# Nanobody variants against an archaeal RelE/ParE family toxin

The target is an archaeal RelE/ParE family toxin from a type II toxin-antitoxin system, or possibly one domain of it. The site is mostly loop, bordered by a helix residue and a few strand residues.

Target sequence: MAKIREILGDNISFEGHFNTVFDSLKENRQQQIINWVRNCKEGKTMAISSDRIKDLLGFILRFRDTNFRIILTKKKNEYFIALFLDKHKYYENERRKLGI

Starting nanobody: EVQLVESGGRLVRTGGSLRLSCAASGYTFSRYAMGWFRQAPGKEREVVAAIDPNGDFTWYADSVKGRFTISRDNAKNTVYLQMNSLKPEDTAVYYCARAKVPNIFTIVDEYYDYWGQGTQVTVSS

Co-folded model of the target and the binder:
Amino acid sequence: MAKIREILGDNISFEGHFNTVFDSLKENRQQQIINWVRNCKEGKTMAISSDRIKDLLGFILRFRDTNFRIILTKKKNEYFIALFLDKHKYYENERRKLGI
Amino acid sequence: EVQLVESGGRLVRTGGSLRLSCAASGYTFSRYAMGWFRQAPGKEREVVAAIDPNGDFTWYADSVKGRFTISRDNAKNTVYLQMNSLKPEDTAVYYCARAKVPNIFTIVDEYYDYWGQGTQVTVSS
Repeated sequence: MAKIREILGDNISFEGHFNTVFDSLKENRQQQIINWVRNCKEGKTMAISSDRIKDLLGFILRFRDTNFRIILTKKKNEYFIALFLDKHKYYENERRKLGI
Repeated sequence: EVQLVESGGRLVRTGGSLRLSCAASGYTFSRYAMGWFRQAPGKEREVVAAIDPNGDFTWYADSVKGRFTISRDNAKNTVYLQMNSLKPEDTAVYYCARAKVPNIFTIVDEYYDYWGQGTQVTVSS
């Protein structure tokens, strides 16, 4: 988590349960998420330009062997990250609201 | 038929400026991210700059930050690259490219599926 803040700067907000779930993951999974965040910052992933909210990019991470999803958003210079466990409807509703 | 046509490449002196244009046709221009890429002789093609569909987000290679500006005019179906403080290292064929699918933004060339024919930029000492 300190690594994510180091990559994205002080303008990152974490959804309330993110840190608890992240800290419970195995170290290799934590590193995969950190590497993904770095790649998103560097433009090396497929960001989704919102068709509903101006100035918003969405980044989605899914692991093949898990049912959780991570949504990272950038609006102007502010980042927000959330983790969704086993939540087809909640995750899909959030994507719909964000237009990603 | 999707077409991308670059123009504006020419010989300029070190320190000079140049504006490249890329006219797009055959698709809904405003739904797609656009990128400028370049390839110097004997080198691999590299991303220079990219812009998202609405022009809200841009990306620049470190080698061009502060010198180059990507922009788009969705009413004219055109993307631009303003190139200032040119260096001999900027000598290359410059290509305009369109992202593979609507509403994505990326710098990875695998996600660009239509490419212009290129315009030559030469920066002399």

Numbering runs sequentially along each chain and follows no antibody scheme. The nanobody's CDR3 lies along target G43 to S49, making hydrogen bonds to the backbone, while CDR2 covers target S49, K54 to L57, and K74. The structures and binding effects are all model predictions, so experiments might show something different. Each mutant is built on and compared with the reference, the best design so far, which at first is the starting nanobody.

## 1. V108->R and Y111->S

In CDR3, V108 rests against target K44 and Y111 against target M46. The mutant should bind far less avidly than the reference, and the model cannot place it reliably. Arginine beside a lysine may be repelled, and serine is probably too small to cover the methionine, but the two effects cannot be separated.

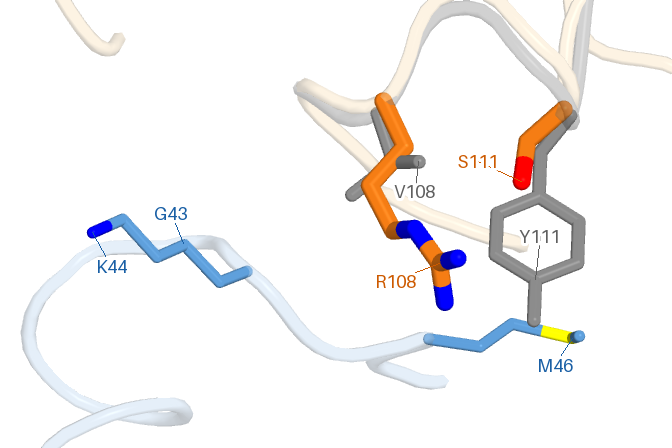
V108->R and Y111->S laid onto the reference pose, with old side chains gray, new ones orange, and target G43, K44 and M46 blue. Here and below, any dashes link polar atoms that lie close in one sampled model; the text goes by what most predictions agree on, which may be fewer bonds.

## 2. N103->L and V108->R

The same arginine now comes with an edit at CDR3's N103, whose backbone pairs with that of target S49. This mutant is predicted to associate less readily than the reference. Its pose is uncertain, so contacts cannot explain the loss. Leucine could in principle keep the backbone bond, but it gives up a polar side chain.

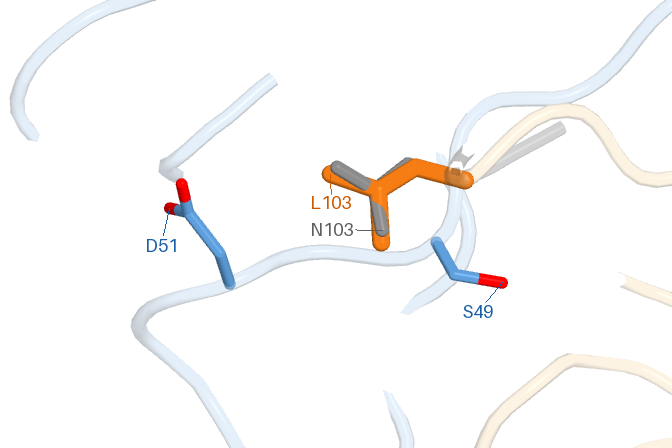
N103->L beside target S49 and D51.

## 3. N103->F and T106->V

N103 pairs with target S49, and T106, further along CDR3, hydrogen-bonds to the backbone of target T45. Against the reference, the mutant is expected to lose heavily on binding. No dependable pose emerges. Valine has threonine's shape without its hydroxyl, so a lost hydrogen bond is plausible, though the bulky phenylalanine could also be responsible.

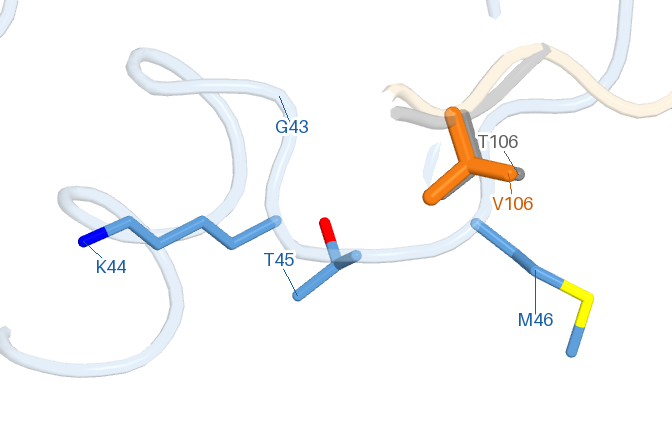
T106->V beside target G43, K44, T45 and M46.

## 4. D52->Q and N54->F

In CDR2, D52 hydrogen-bonds to target S49, while N54 only grazes target S50. The result is a large loss of predicted affinity, with no trustworthy pose. Both replacements are larger and might crowd this part of the target loop, but that is a guess.

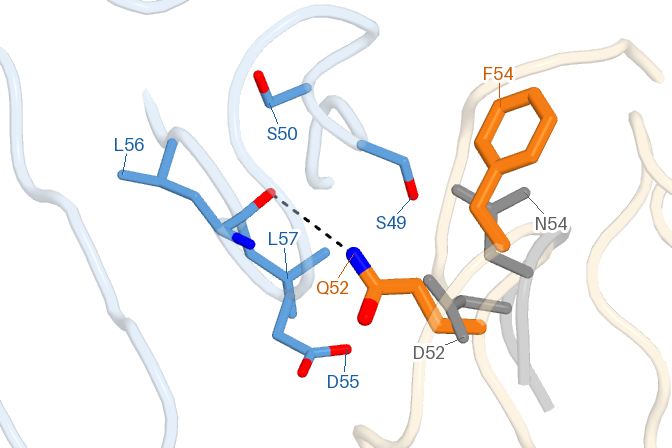
D52->Q and N54->F near target S49, S50 and D55 to L57.

## 5. I107->R and Y111->S

CDR3's I107 makes a backbone hydrogen bond with target G43 and lies against target G43 and K44, while Y111 covers target M46. The mutant is predicted to bind far less avidly than the reference, and its placement is unresolved. As in mutant 1, it puts a positive charge near the lysine and takes the ring off the methionine, and either could be costly.

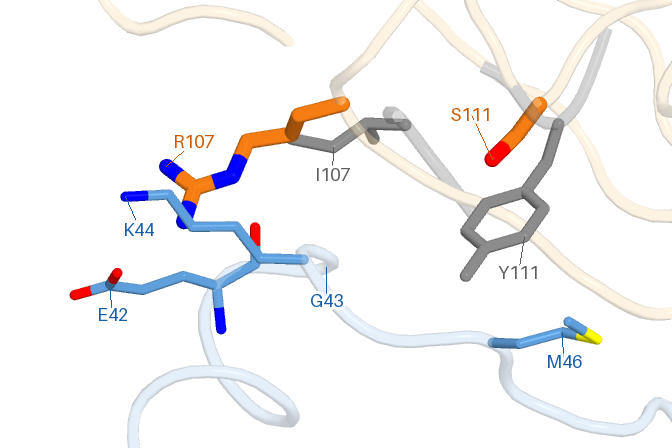
I107->R and Y111->S laid onto the reference pose beside target E42, G43, K44 and M46.

## 6. N54->Y and D56->A

In CDR2, N54 hardly reaches target S50. D56 forms a salt bridge with target K54 but also presses against the like-charged target D55. The mutant is predicted to associate more readily, and it becomes the reference with both edits.

Y54 now lies against target S49, and A56 keeps the contact with target D55. Relief of charge repulsion may outweigh the lost salt bridge, or the ring's new packing may supply the gain.

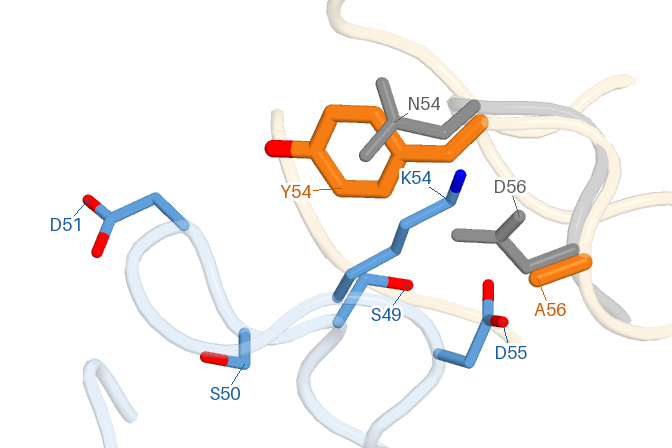
N54->Y and D56->A with target S49, S50, D51, K54 and D55.

## 7. F57->I and I107->H

CDR2's F57 sits in a patch formed by target D55, L56, L57 and K74, and CDR3's I107 holds target G43. In the model, the mutant loses badly to the reference on binding and has no reliable pose. A branched isoleucine probably cannot cover the patch as a flat ring does, although the histidine may share the blame.

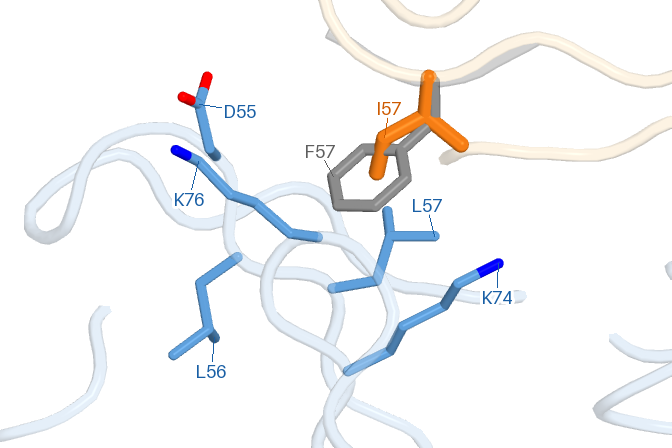
F57->I laid onto the reference pose among target D55, L56, L57, K74 and K76.

## 8. P53->R and Y54->W

These CDR2 neighbors both lean on target S49. The predicted affinity gain is large, and both edits pass into the new reference.

R53 keeps that contact and adds a salt bridge to target D51. W54 hydrogen-bonds to the backbone of target S50 and lies against target K54, and the binder's N103 also gains a hydrogen bond to target D51. Arginine's reach and charge suit the aspartate, while the indole offers both a donor and a broad face, so either edit could contribute.

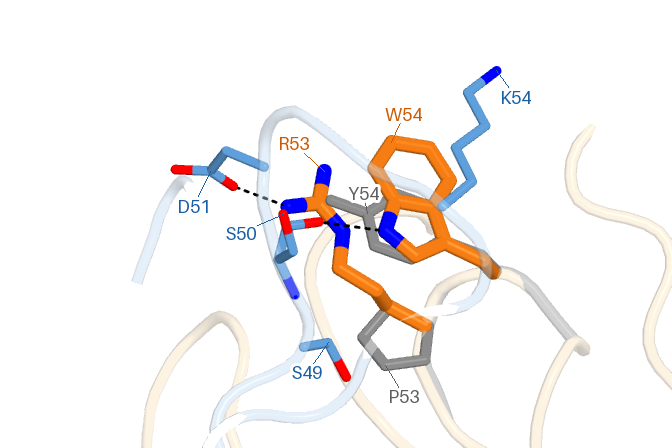
P53->R and Y54->W with target S49, S50, D51 and K54.

## 9. R53->L and F57->Y

R53 touches target S49 and pairs with target D51, while F57 fills its patch, which in this reference includes target K76. The mutant is expected to bind less avidly than the reference.

Y57 adds hydrogen bonds to the backbone of target D55 and K76 but leaves target L56. L53 still touches target S49 but cannot form the salt bridge, and the bonds from W54 to target S50 and from N103 to target D51 disappear. The tyrosine's new bonds apparently do not repay these losses.

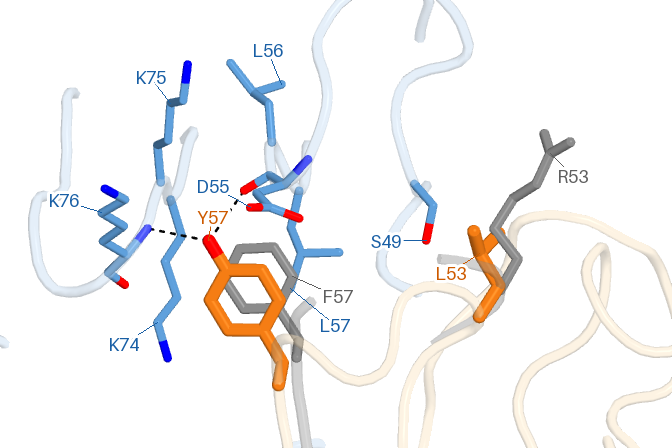
R53->L and F57->Y with target S49, D55 to L57 and K74 to K76.

## 10. I104->H and I107->N

In CDR3, I104 rests on target M46, and I107 meets target G43 through packing and a backbone bond. The mutant is predicted to associate about as readily as the reference, so neither edit is kept.

H104 touches target M46 and I48, and T106 also settles onto target M46. N107 retains the old contacts and adds a hydrogen bond to the backbone of target E42. The extra contacts may only cover the cost of taking polar groups out of water, or the edits may offset each other.

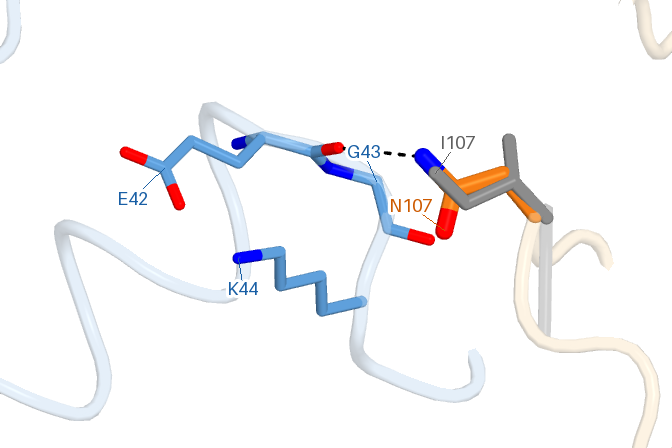
I107->N beside target E42, G43 and K44.

## 11. F57->Q and N103->I

F57 spans the patch around target L57, and N103 bonds to both target S49 and D51. Against the reference, the pair is predicted to lose on binding by a wide margin.

Q57 bonds to the backbone of target D55, but its packing shrinks to target L57 alone. I103 keeps the backbone pairing with target S49 but has no side-chain donor for target D51. Both losses probably matter, and a new contact between I104 and target I48 does not make up for them.

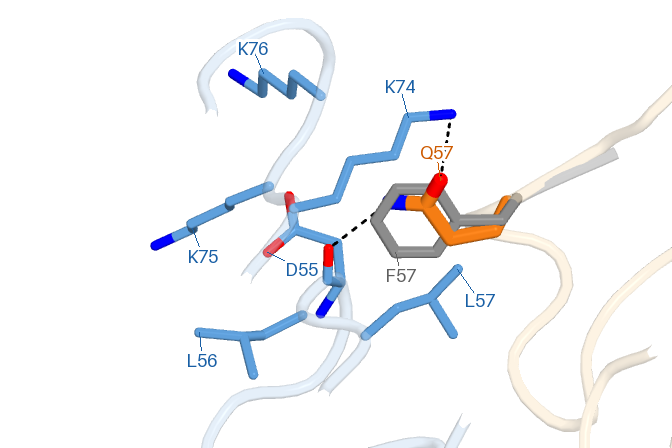
F57->Q among target D55 to L57 and K74 to K76.

## 12. W54->N and F57->N

Both edits replace CDR2 rings: W54 engages target S50 and K54, and F57 the adjoining patch. Predicted affinity falls below that of the reference.

N54 makes no lasting contact, and N57 has only a bond to the backbone of target D55 and packing against target L57. R53 trades its contacts for a bond to the backbone of target S50, and N103 also releases target D51. The small amides seem unable to replace the surface the rings cover.

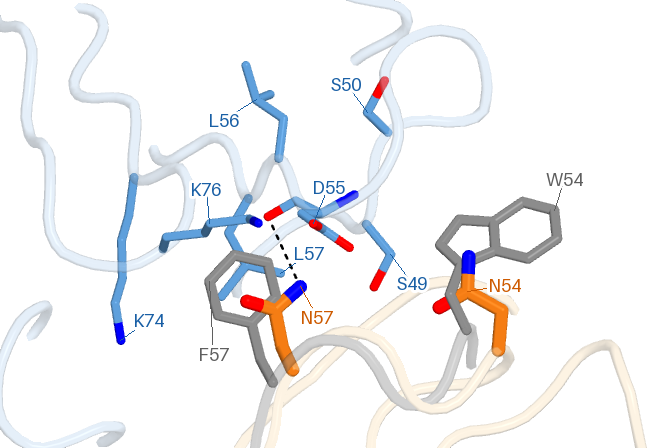
W54->N and F57->N with target S49, S50, D55 to L57, K74 and K76.

## 13. W54->N and I107->S

W54 bonds to target S50 and leans on target K54, while I107 sits against target G43. The modelled mutant binds far less avidly than the reference.

N54 merely brushes target D55. S107 keeps the backbone bond to target G43 and swaps packing for another hydrogen bond, while T106 loses its own bond to that glycine. Again R53 turns to target S50, and both it and N103 release target D51. Seeing this with both W54->N mutants suggests that the tryptophan helps position the arginine.

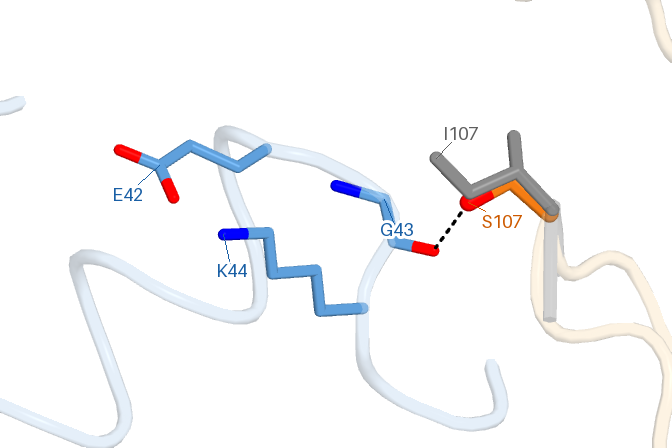
I107->S beside target E42, G43 and K44.

## 14. D52->Y and R53->H

In this reference, CDR2's D52 only skims target S49 and K54, while R53 touches target S49 and bridges to target D51. The mutant is predicted to associate far less readily, and there is no secure pose to interpret. Histidine is shorter than arginine and mostly neutral, and tyrosine may not fit. Mutant 4 also enlarges D52, so room there may be limited.

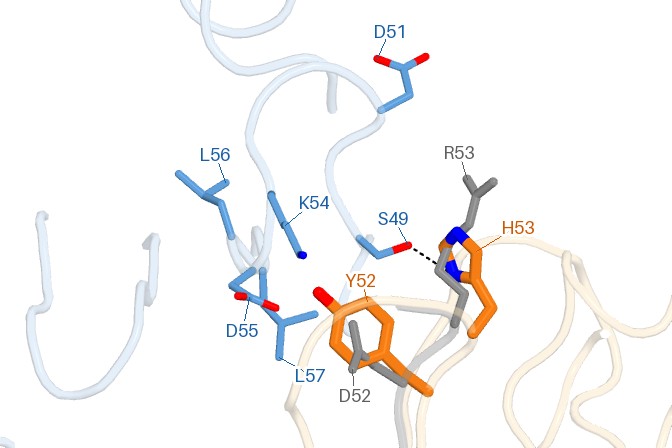
D52->Y and R53->H near target S49, D51 and K54 to L57.

## 15. R53->Q and F105->L

R53 supplies the charge facing target D51. CDR3's F105 pairs with the backbone of target A47 and sets its ring against target L57. The mutant is expected to lose heavily to the reference on binding.

Q53 hydrogen-bonds to target S49, but neither it nor N103 holds target D51. L105 keeps both of the phenylalanine's partners, though it may fill the space less well. The lost charge and the smaller side chain are both possible causes.

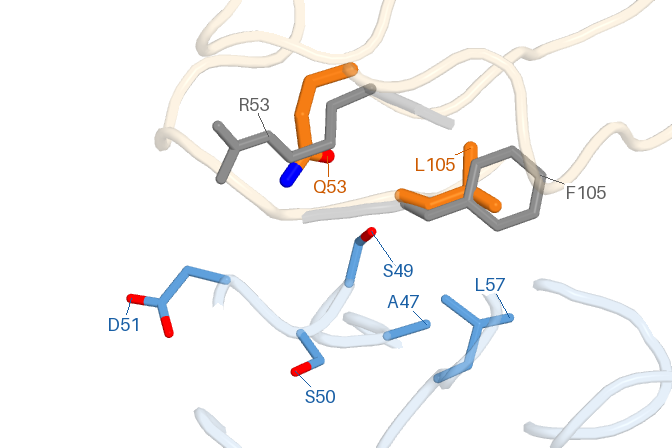
R53->Q and F105->L with target A47, S49, S50, D51 and L57.

## 16. F105->L and T106->A

F105 contacts target A47 and L57, and its neighbor T106 hydrogen-bonds to the backbone of target G43 and T45. Predicted affinity drops far below that of the reference.

L105 again keeps its partners, but A106, lacking a hydroxyl, only grazes target M46. I107 loses its backbone bond to target G43, and R53 and N103 let go of target D51. The threonine may anchor this stretch of CDR3, though the leucine, shared with mutant 15, remains suspect.

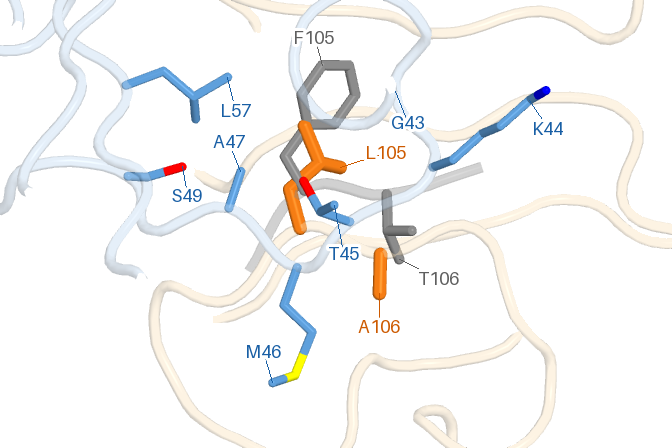
F105->L and T106->A with target G43 to A47, S49 and L57.

## 17. A56->K and F57->Q

In CDR2, A56 touches target D55, at the edge of the patch that F57 covers. The mutant is predicted to bind less avidly than the reference.

K56 lies against target K54 and D55 without forming a salt bridge. Q57 again bonds to the backbone of target D55 and packs only against target L57, and N103 loses target D51. The missing ring is a plausible cause, in line with the other mutants that replace F57.

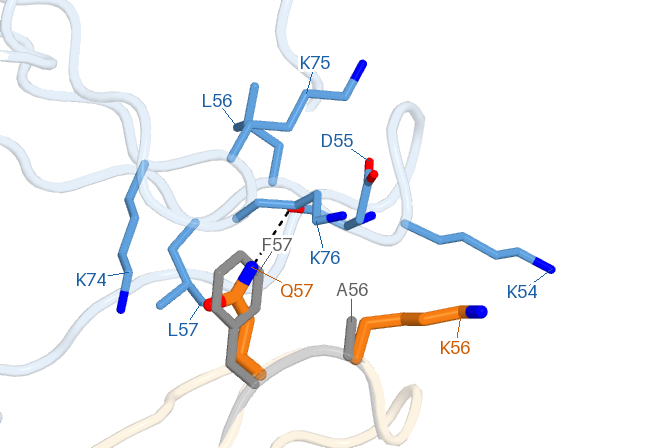
A56->K and F57->Q with target K54 to L57 and K74 to K76.

## 18. A99->L and I104->H

In CDR3, A99 has no persistent contact with the target, and I104 rests on target M46. The mutant is predicted to associate more readily, and it becomes the reference.

H104 spreads across target M46, A47 and I48. L99 just reaches target M46, and T106 now lies against it too. The links from R53 and N103 to target D51 are lost, so fuller packing around the methionine presumably compensates. Since I104->H only ties when paired with I107->N, the histidine cannot be given sole credit.

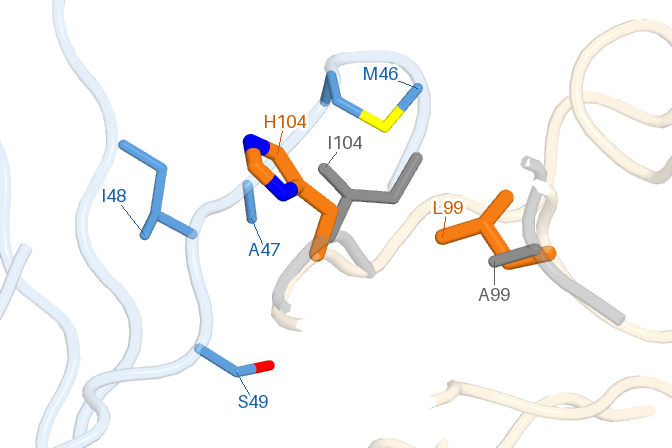
A99->L and I104->H with target M46, A47, I48 and S49.

## What the predictions favor

Mutant 18 is the best design overall, with predicted binding far better than that of the starting nanobody. It carries P53->R, N54->W, D56->A, A99->L and I104->H, and its interface is modelled with confidence.

Final nanobody: EVQLVESGGRLVRTGGSLRLSCAASGYTFSRYAMGWFRQAPGKEREVVAAIDRWGAFTWYADSVKGRFTISRDNAKNTVYLQMNSLKPEDTAVYYCARLKVPNHFTIVDEYYDYWGQGTQVTVSS

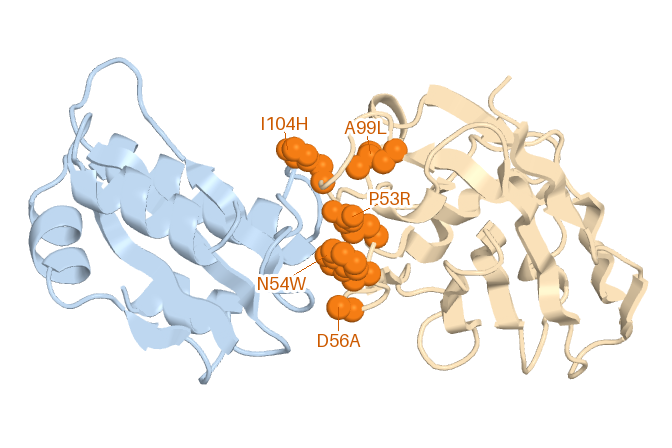
The whole final complex, with the target pale blue, the nanobody pale orange, and side chains that differ from the start as orange spheres.

Because the edits come in pairs, preferences at single positions are inferences. In CDR3, the predictions favor backbone pairing of N103, F105 and I107 with target S49, A47 and G43, respectively. They favor keeping a small polar side chain at 103, an aromatic ring at 105 and the threonine hydroxyl at 106. Target M46 is best surrounded, here by H104, T106 and Y111 with L99 at the edge, while the uncharged V108 lies against target K44.

In CDR2, they favor phenylalanine at 57 for the patch around target L57, tryptophan at 54 for target S50 and K54, and a small neutral residue at 56 beside target D55. Arginine is preferred at 53, although the best design does without its salt bridge. W59 bonds to the backbone of target E42 and is untested.

The changes to avoid, by these predictions, are enlarging D52, placing arginine at 107 or 108 near target K44, and trading the rings at 54, 57, 105 or 111 for smaller side chains, even ones that offer a new hydrogen bond.